User: The target is a RusA family crossover junction endodeoxyribonuclease from Roseobacteraceae: MNDDVFHEVTLPLEFMVSGTPVSLQGSPKSKSAWKQEVRKAVHATVPEGAWLFEHKISVTIYDFPADTPAGDVDNIVKVILDAMNGTVYADDNQVARVAVQRFLPEEVANFTDPPNVVAKAMAIGDPPFVFIRVSDDPIGEAQ

The starting binder is an antibody Fv: VH: QVQLVQSGAELKKPGSSVKVSCKASGYTFTNSATNWVKQAPGQGLEWIGRIGHNTGNTHYNQDFKDKATLTVDKSTNTAYMELSSLRSEDTAVYYCARYGNVYRDDWGQGTLVTVSS VL: DIQMTQSPSTLSASVGDRVTITCKASENINNDLSWYQQKPGKAPKLLIYGASRLQTGVPSRFSGSGSGTDFTLTISSLQPDDFATYYCGQLSYNAYTFGQGTKVEVK

A model of the two together, with the target as the first chain:
């Protein structure tokens, strides 16, 4: 029975993950819990049984903490990518571009004209959260 | 399943105020935001403002800045909009709405506010 | 604030017709445009997001196109259920703005 094979997800895929992302240096338990939150958000956006993307992809990560975080922004990247492996894409080597940016609460409060993707993220969520965009156009995403 | 259930219709006199509620269920309320939209009789949709549920941060359409006040009660998963100094042009259906992942939005059923002398 | 201009305001059509509704933004909004359907007494229903992406459960006769400032909603073969008012909308950090609407009525 082929009832699930026709629910392909089109890119770009955009979703919010509530909470504070866990650093690569976090405990195995905290990393596993955070990966589960990421997978929950993917499954809420992507139908069960949808096919994994097999193309080159770009991953953009916008971090919106509730207060000033202790760790480096790049330390949140790997745990998020690992969570999407096997749910969004099959192999980490498909990821041709990663962009990560942290927006502190005072920066958000002072935006008058944020870029459209940032404005979209800020309109959907309320900190703390992470906004994730996956696209099949790494060159276009670099602009 | 996500639901936004609004309070019932209101009949008000000019100069009074009204508070419309929007109770949410079926999703994690805290890290979400609620938008409010006005639709006057026979007219289009007009955005009033947005409130973030965790921070309480508000953003208002400039046209509603002195008319509407948005609040939220996290303990009851309820967003509120208060309209002050009601006039006849405030007669409208008012919607609450939230945007979920991938812009999958959910709307309340609407609350008719009628202002007449 | 970004302004959205829809045309036409009213459109008379018959079942089976191809219907086209346009929306113009006052400045570049890339592909951050949504289309909504509203029937009398009901809340708006999201049809299209990201200018061209079909919301789950929306019939494939609906499609969206455009980017930048000029956007189009197309219904390829109008059905009885499609007589309604349609709105475009765009979200920015400080505002959410809607077009004024297009009423699609029975010819």
């Amino acid at each position: 029975m082929n009832d699930d094979v026709f629910h392909e997800v089109t890119l770009p895929l955009e979703f919010m993950v509530s909470g504070t992302p866990v650093s690569l240096q976090g405990s195995p338990k905290s990393k596993s819990a955070w990966k589960q939150e990421v997978r929950k958000a993917v499954h809420a956006t992507v139908p069960e049984g949808a096919w994994l993307f097999e193309h080159k992809i770009s991953v953009t990560i916008y971090d919106f903490p509730a207060d000033t975080p202790a760790g480096d922004v790049d330390n949140i990247v790997k745990v998020i990518l690992d969570a999407m492996n096997g749910t969004v894409y099959a192999d980490d080597n498909q990821v041709a571009r990663v962009a990560v940016q942290r927006f502190l609460p005072e920066e958000v409060a002072n935006f008058t004209d944020p870029p459209n993707v940032v404005a979209k993220a800020m309109a959907i969520g309320d900190p703390p959260f992470v906004f994730i965009r996956v696209s099949d156009d790494p060159i276009g995403e670099a602009q | 399943q996500v639901q936004l259930v609004q309070s019932g219709a209101e009949l008000k006199k000019p100069g009074s105020s009204v508070k419309v509620s929007c109770k949410a269920s079926g999703y994690t309320f805290t890290n979400s935001a609620t938008n409010w939209v006005k639709q006057a009789p026979g007219q289009g949709l007009e955005w009033i403002g947005r409130i973030g549920h965790n921070t309480g941060n508000t953003h208002y359409n400039q046209d509603f800045k002195d008319k509407a006040t948005l609040t939220v009660d996290k303990s009851t998963n309820t967003a509120y909009m208060e309209l002050s100094s009601l006039r006849s042009e405030d007669t409208a259906v008012y919607y609450c709405a939230r945007y979920g992942n991938v812009y999958r939005d959910d709307w309340g059923q609407g609350t008719l506010v009628t202002v007449s002398s | 604030d970004i302004q959205m201009t829809q045309s036409p305001s009213t459109l008379s059509a018959s079942v089976g017709d191809r219907v086209t509704i346009t929306c113009k933004a006052s400045e570049n909004i890339n592909n951050d445009l949504s289309w909504y359907q509203q029937k009398p007494g009901k809340a708006p229903k999201l049809l299209i997001y990201g200018a061209s992406r079909l919301q789950t459960g929306v019939p494939s006769r609906f499609s969206g196109s455009g980017s930048g400032t000029d956007f189009t909603l197309t219904i390829s073969s109008l059905q009885p259920d499609d007589f309604a008012t349609y709105y475009c909308g765009q979200l920015s950090y400080n505002a959410y703005t809607f077009g004024q609407g297009t009423k699609v009525e029975v010819k």

Where does it sit?

Expert: It covers the target's Glu14–Ser18 strand, the helix carrying Lys120 and Ala123, the following loop around Asp126, and a helix end at Thr45. Binder residues carry H: or L: for heavy or light chain, numbered sequentially along each; target residues have no prefix. Every structure and effect on binding here is computed, not measured. Each variant is compared with the template, the best design so far.

User: H:Arg50 in CDR-H2 packs against Ala123, and L:Tyr93 in CDR-L3 against Val108, Pro114, Ala119 and Met122. Gain, loss or no change from H:R50H/L:Y93F?

Expert: A large predicted loss. No reliable pose emerges, so neither change can be singled out.

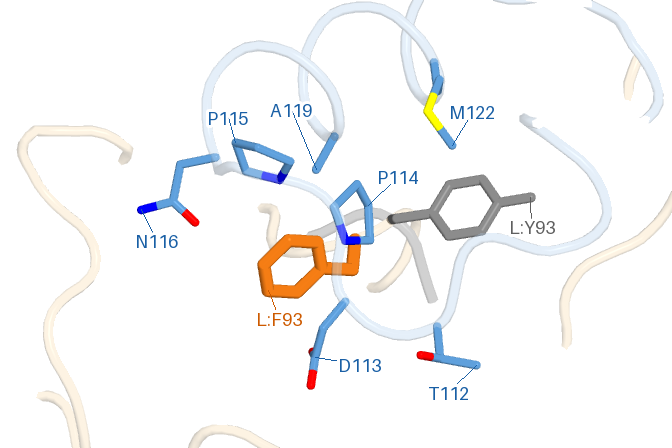
L:Y93F overlaid on the template's pose near Pro114, Ala119 and Met122, with the old side chain gray, the new orange and target residues blue. In every panel, a dashed line is a polar contact in that particular model; some don't hold up in repeat predictions, and the text doesn't count them.

User: H:Asn31 in CDR-H1 touches Ser18 and hydrogen-bonds to Asp126 and Pro128; H:Asn54 in CDR-H2 bonds to Asp126 and Pro127. With H:N31S/H:N54D, is binding tightened or loosened?

Expert: Much loosened, the prediction says, again without a trustworthy pose. A new negative charge near Asp126 may be repelled, though the pair leaves that open.

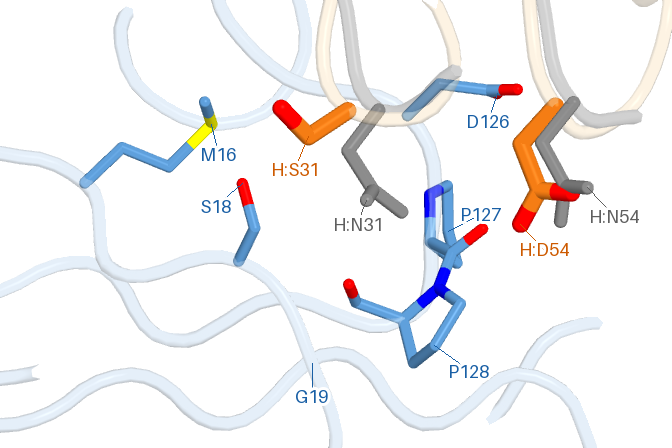
H:N31S/H:N54D overlaid on the template's pose near Ser18 and Asp126–Pro128.

User: What is the impact of H:N31S alone, at that same contact with Ser18 and the loop?

Expert: Predicted binding strength increases, and this becomes the template. Serine keeps hydrogen bonds to Asp126 and Pro128, adds a backbone bond to Ser18 and touches Phe129. H:Phe29 now meets Met16, Ser18 and Gly125, so the smaller residue probably lets CDR-H1 settle closer. That points to H:N54D as the earlier problem.

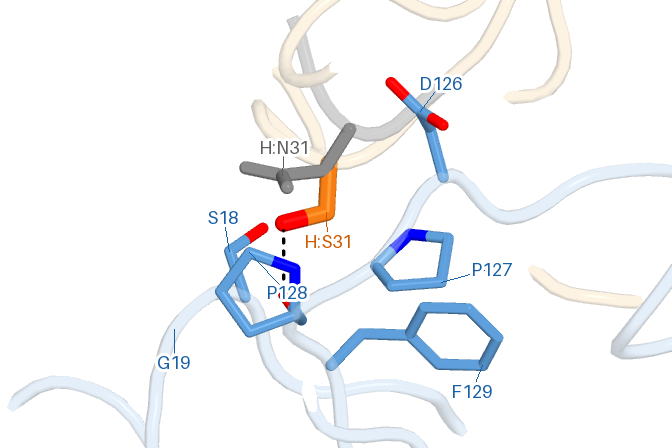
H:N31S with Ser18, Asp126, Pro128 and Phe129.

User: L:Asn30 in CDR-L1 rests against Asn116. Is L:N30D likely to be harmful?

Expert: No, it is predicted to help, and joins the template. Aspartate still touches Asn116. Elsewhere, H:Asn101 gains hydrogen bonds to Met16 while H:Val102 loses some packing. These contacts don't clearly explain the gain.

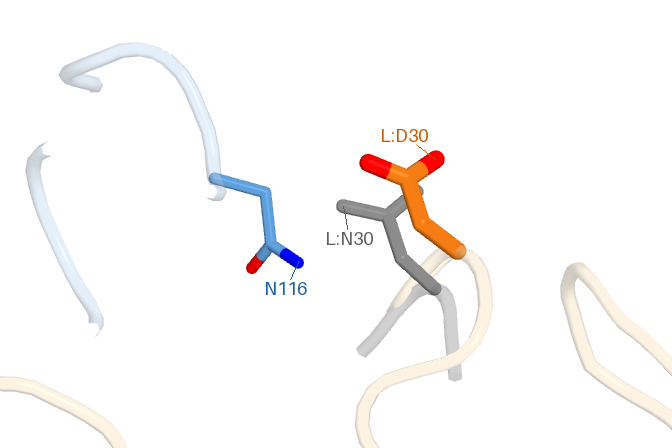
L:N30D beside Asn116.

User: H:Val102 in CDR-H3 packs against Phe15 and Thr45. Which way does H:V102F shift affinity?

Expert: Sharply downward, as modelled. The ring reaches only Glu14, and H:Phe29 loses its packing. In this pose the ring seems to find no hydrophobic seat to repay that disturbance.

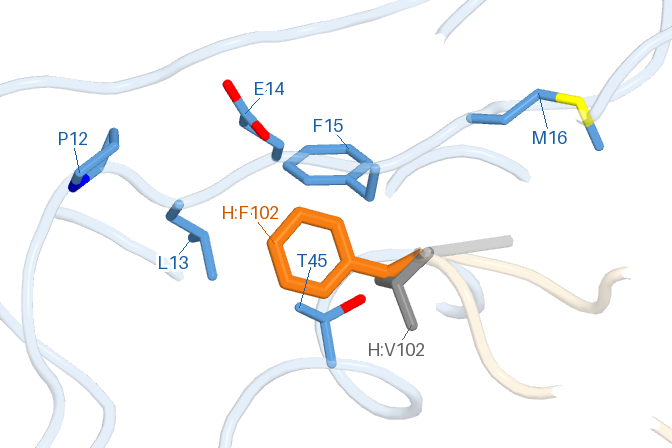
H:V102F with Glu14, Phe15, Met16 and Thr45.

User: L:Asp32 in CDR-L1 forms a salt bridge with Lys120. Gain, loss or no change from L:D32G?

Expert: A predicted loss. Glycine makes no lasting contact, and H:Asn101 loses bonds to Ala41 and Thr45. Leaving Lys120 without its charged partner is the likely cost.

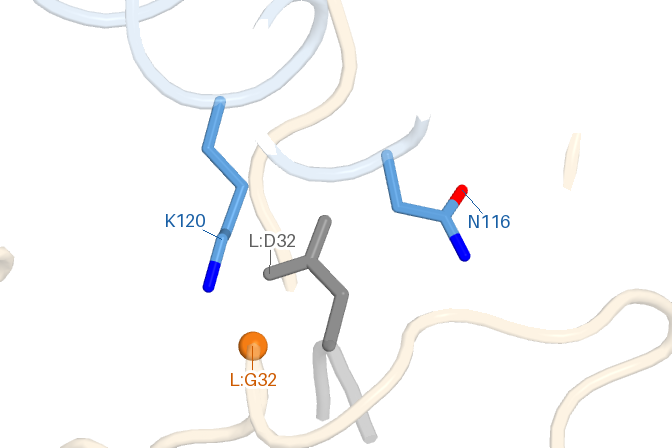
L:D32G near Asn116 and Lys120.

User: In CDR-H3, H:Tyr103 hydrogen-bonds to Glu14 and packs against it, Lys120 and Ile124, while H:Arg104 grazes Thr45. Does H:Y103N/H:R104S tighten or loosen binding?

Expert: It loosens it greatly, by the look of the model. Asparagine turns to Thr45, serine holds nothing steadily, and H:Phe29 loses its packing. Removing the well-connected ring may matter more, but the changes aren't separated.

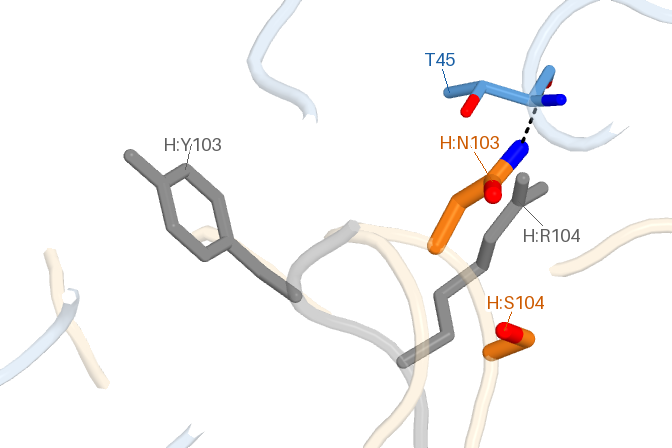
H:Y103N/H:R104S near Thr45, with the template overlaid on the new pose.

User: L:Leu91 in CDR-L3 lies against Ala123 and Ile124. How does L:L91E affect binding strength?

Expert: Predicted strength falls steeply, and no convincing pose remains. A carboxylate is probably costly to bury against these nonpolar side chains.

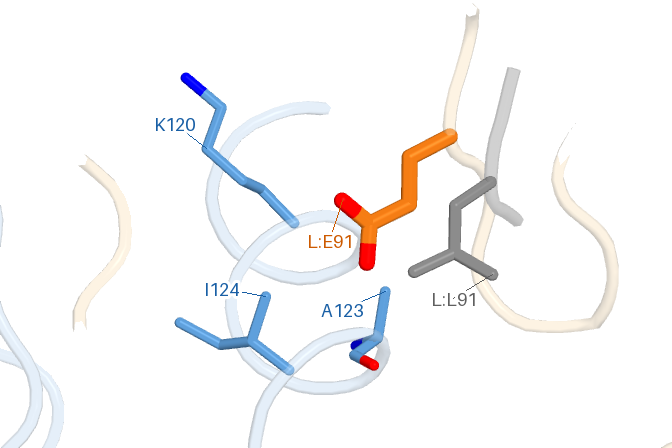
L:L91E with Lys120, Ala123 and Ile124.

User: Back to H:Tyr103, between Glu14, Lys120 and Ile124. Is H:Y103K likely to be harmful?

Expert: Yes, it is expected to be very harmful. The pose shifts, and lysine lies against Thr45, Val46 and Pro47 instead of pairing with Glu14. Like asparagine, it apparently cannot replace the ring's broad packing.

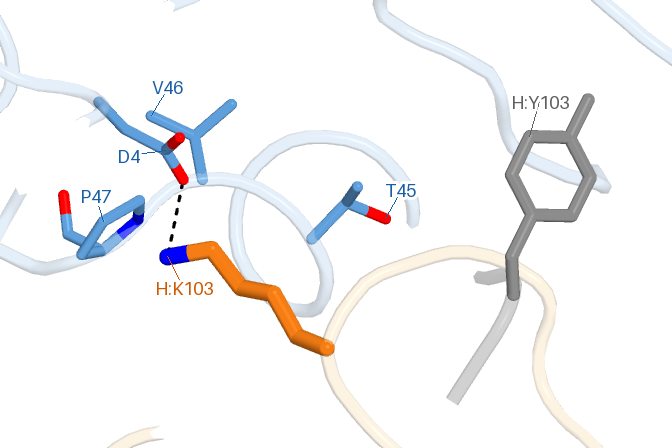
H:Y103K near Thr45, Val46 and Pro47, with the template overlaid on the new pose.

User: H:Tyr99 in CDR-H3 packs against Ile124. In which direction does H:Y99W move affinity?

Expert: Far downward, by prediction. Tryptophan only brushes Ile124, and H:Phe29 loses its contacts. The fit may depend on tyrosine's particular shape and polar tip.

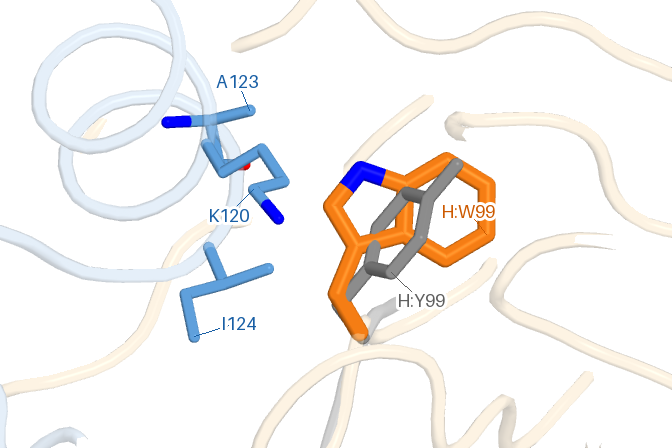
H:Y99W with Lys120, Ala123 and Ile124.

User: H:Tyr27 in CDR-H1 touches Ala44. Gain, loss or no change from H:Y27W/H:Y99F, which also replaces that tyrosine on Ile124?

Expert: A large computed loss. Both new rings keep their partners, but H:Phe29 leaves Gly125, and H:Asn101 loses its packing and backbone pairing with Met16. The cost may be indirect, and either change could be responsible.

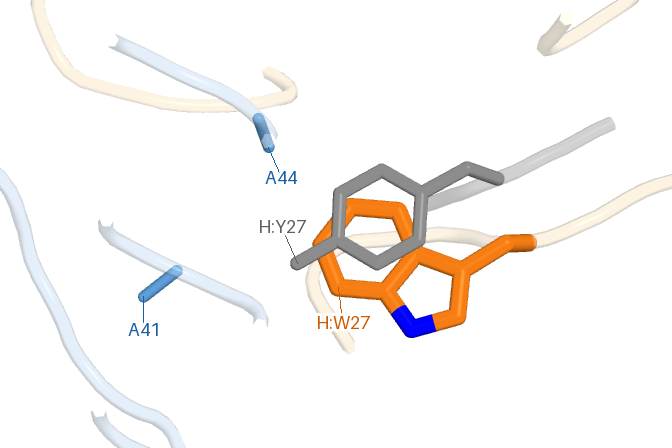
H:Y27W with Ala41 and Ala44.

User: H:Asn101 in CDR-H3 hydrogen-bonds to Met16, Ala41 and Thr45. With H:N101L, is binding tightened or loosened?

Expert: Greatly loosened, in the model. Leucine just skims Phe15 and Met16. Its side chain cannot hydrogen-bond, which probably makes it a poor match for the backbone groups here.

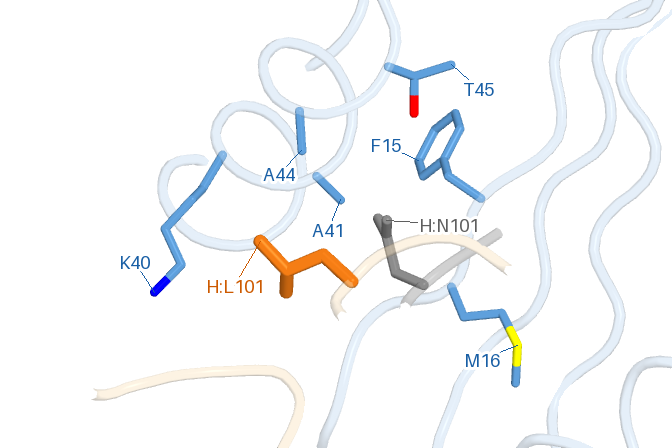
H:N101L with Phe15, Met16, Ala41 and Thr45.

User: What does H:Y99F alone, at the Ile124 contact, do to binding strength?

Expert: Predicted strength decreases sharply. The pose shifts, phenylalanine hardly reaches Ile124, and H:Phe29 loses its packing. Both replacements lack the hydroxyl, so it may help organize the loop, although it shows no bond to the target.

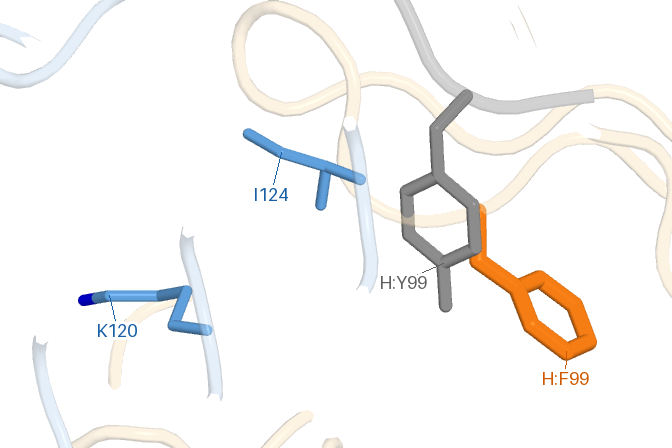
H:Y99F with Lys120 and Ile124.

User: H:Gly56 in CDR-H2 is only just in reach of Asp126. Is H:G56H likely to do harm?

Expert: No, it is predicted to be about neutral, and the template stays. Histidine is just as marginal a contact, suggesting spare room at this edge, though H:Tyr103 loses its bond to Glu14.

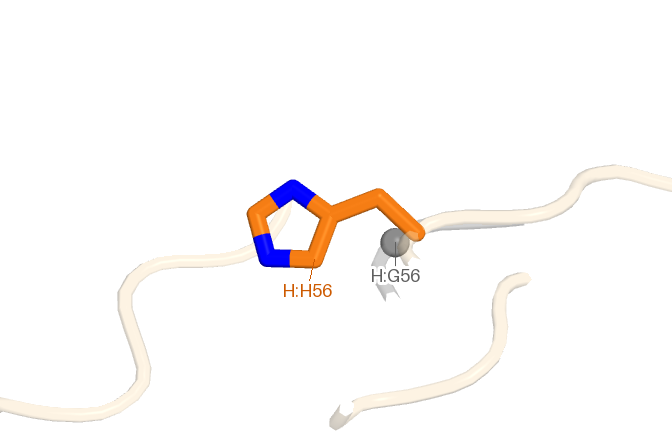
H:G56H, with no target residue close enough to be drawn.

User: Next door, H:Thr55 packs against Asp126 and hydrogen-bonds to it through both backbone and side chain. Which way does H:T55Y shift affinity?

Expert: Steeply downward, as computed, with no dependable pose. Tyrosine is probably too long to put its hydroxyl where threonine's sits.

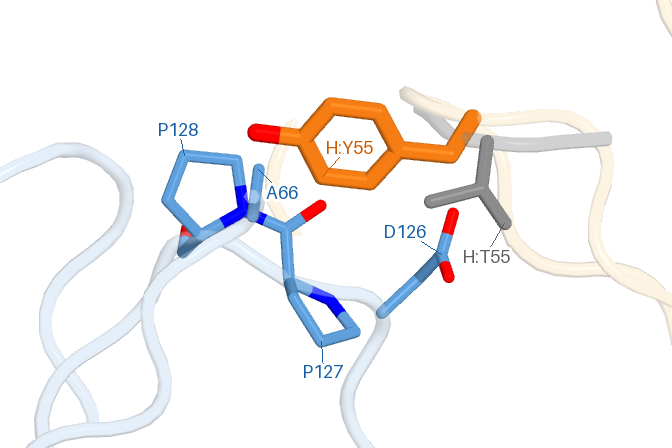
H:T55Y overlaid on the template's pose near Asp126–Pro128.

User: H:His53 in CDR-H2 bonds to Asp126 through its backbone, and H:Val102 still touches Phe15 and Thr45. Gain, loss or no change from H:H53F/H:V102F?

Expert: A predicted gain, and both changes are kept. H:Phe53 retains the backbone bond. H:Phe102 now nestles among Glu14, Met16, Val117, Lys120, Ala121, Ile124 and Phe131, and bonds to Lys120 through its backbone. H:Asn101 trades Met16 for Ala44, and H:Tyr103 gains bonds to the backbone of Pro12 and Glu14.

Burying the ring plausibly helps, yet H:V102F alone fared far worse, and H:H53F is untested alone. The gain belongs to the pair, and the contacts don't show how they cooperate.

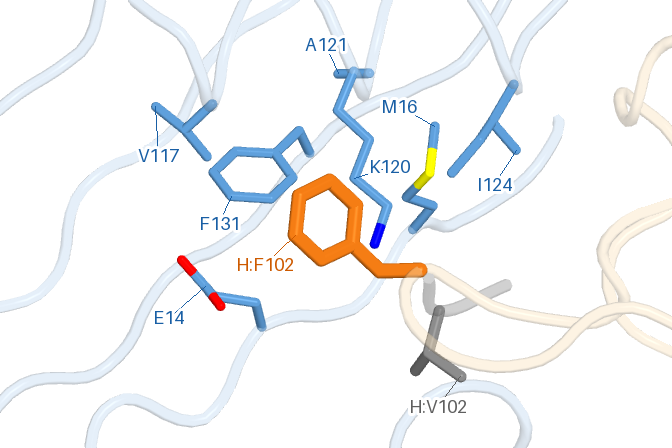
H:V102F with Met16, Val117, Lys120, Ile124 and Phe131.

User: Which design comes out best, and what does this target want?

Expert: The best carries H:N31S/H:H53F/H:V102F/L:N30D and is predicted to bind far better than the start, with a confidently modelled interface.

Its sequence is: VH: QVQLVQSGAELKKPGSSVKVSCKASGYTFTSSATNWVKQAPGQGLEWIGRIGFNTGNTHYNQDFKDKATLTVDKSTNTAYMELSSLRSEDTAVYYCARYGNFYRDDWGQGTLVTVSS VL: DIQMTQSPSTLSASVGDRVTITCKASENIDNDLSWYQQKPGKAPKLLIYGASRLQTGVPSRFSGSGSGTDFTLTISSLQPDDFATYYCGQLSYNAYTFGQGTKVEVK

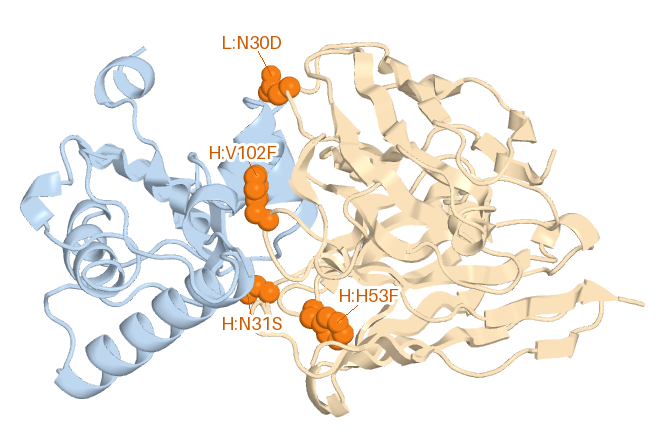
The final complex, with the target pale blue, the binder pale orange and changed side chains as orange spheres.

The predictions favor small polar residues along Ser18 and the Asp126 loop: H:Ser31, H:Thr55 and probably a neutral H:Asn54. H:Phe29 packs beside them, and many weaker variants lose its contacts.

Around Ala123 and Ile124, they favor hydrophobic L:Leu91 and tyrosine specifically at H:99. H:Phe102 fills the space between strand and helix, but is favored only alongside H:Phe53. Polar H:Asn101 and aromatic H:Tyr103 complete CDR-H3's hold, while acidic L:Asp32 pairs with Lys120 and L:Asp30 meets Asn116.

They disfavor charge at L:91, bulk at H:55, lysine at H:103, and removing the Lys120 salt bridge or H:Asn101's amide. H:Arg50 and L:Tyr93 are safest kept, since changing them together is predicted to be very costly.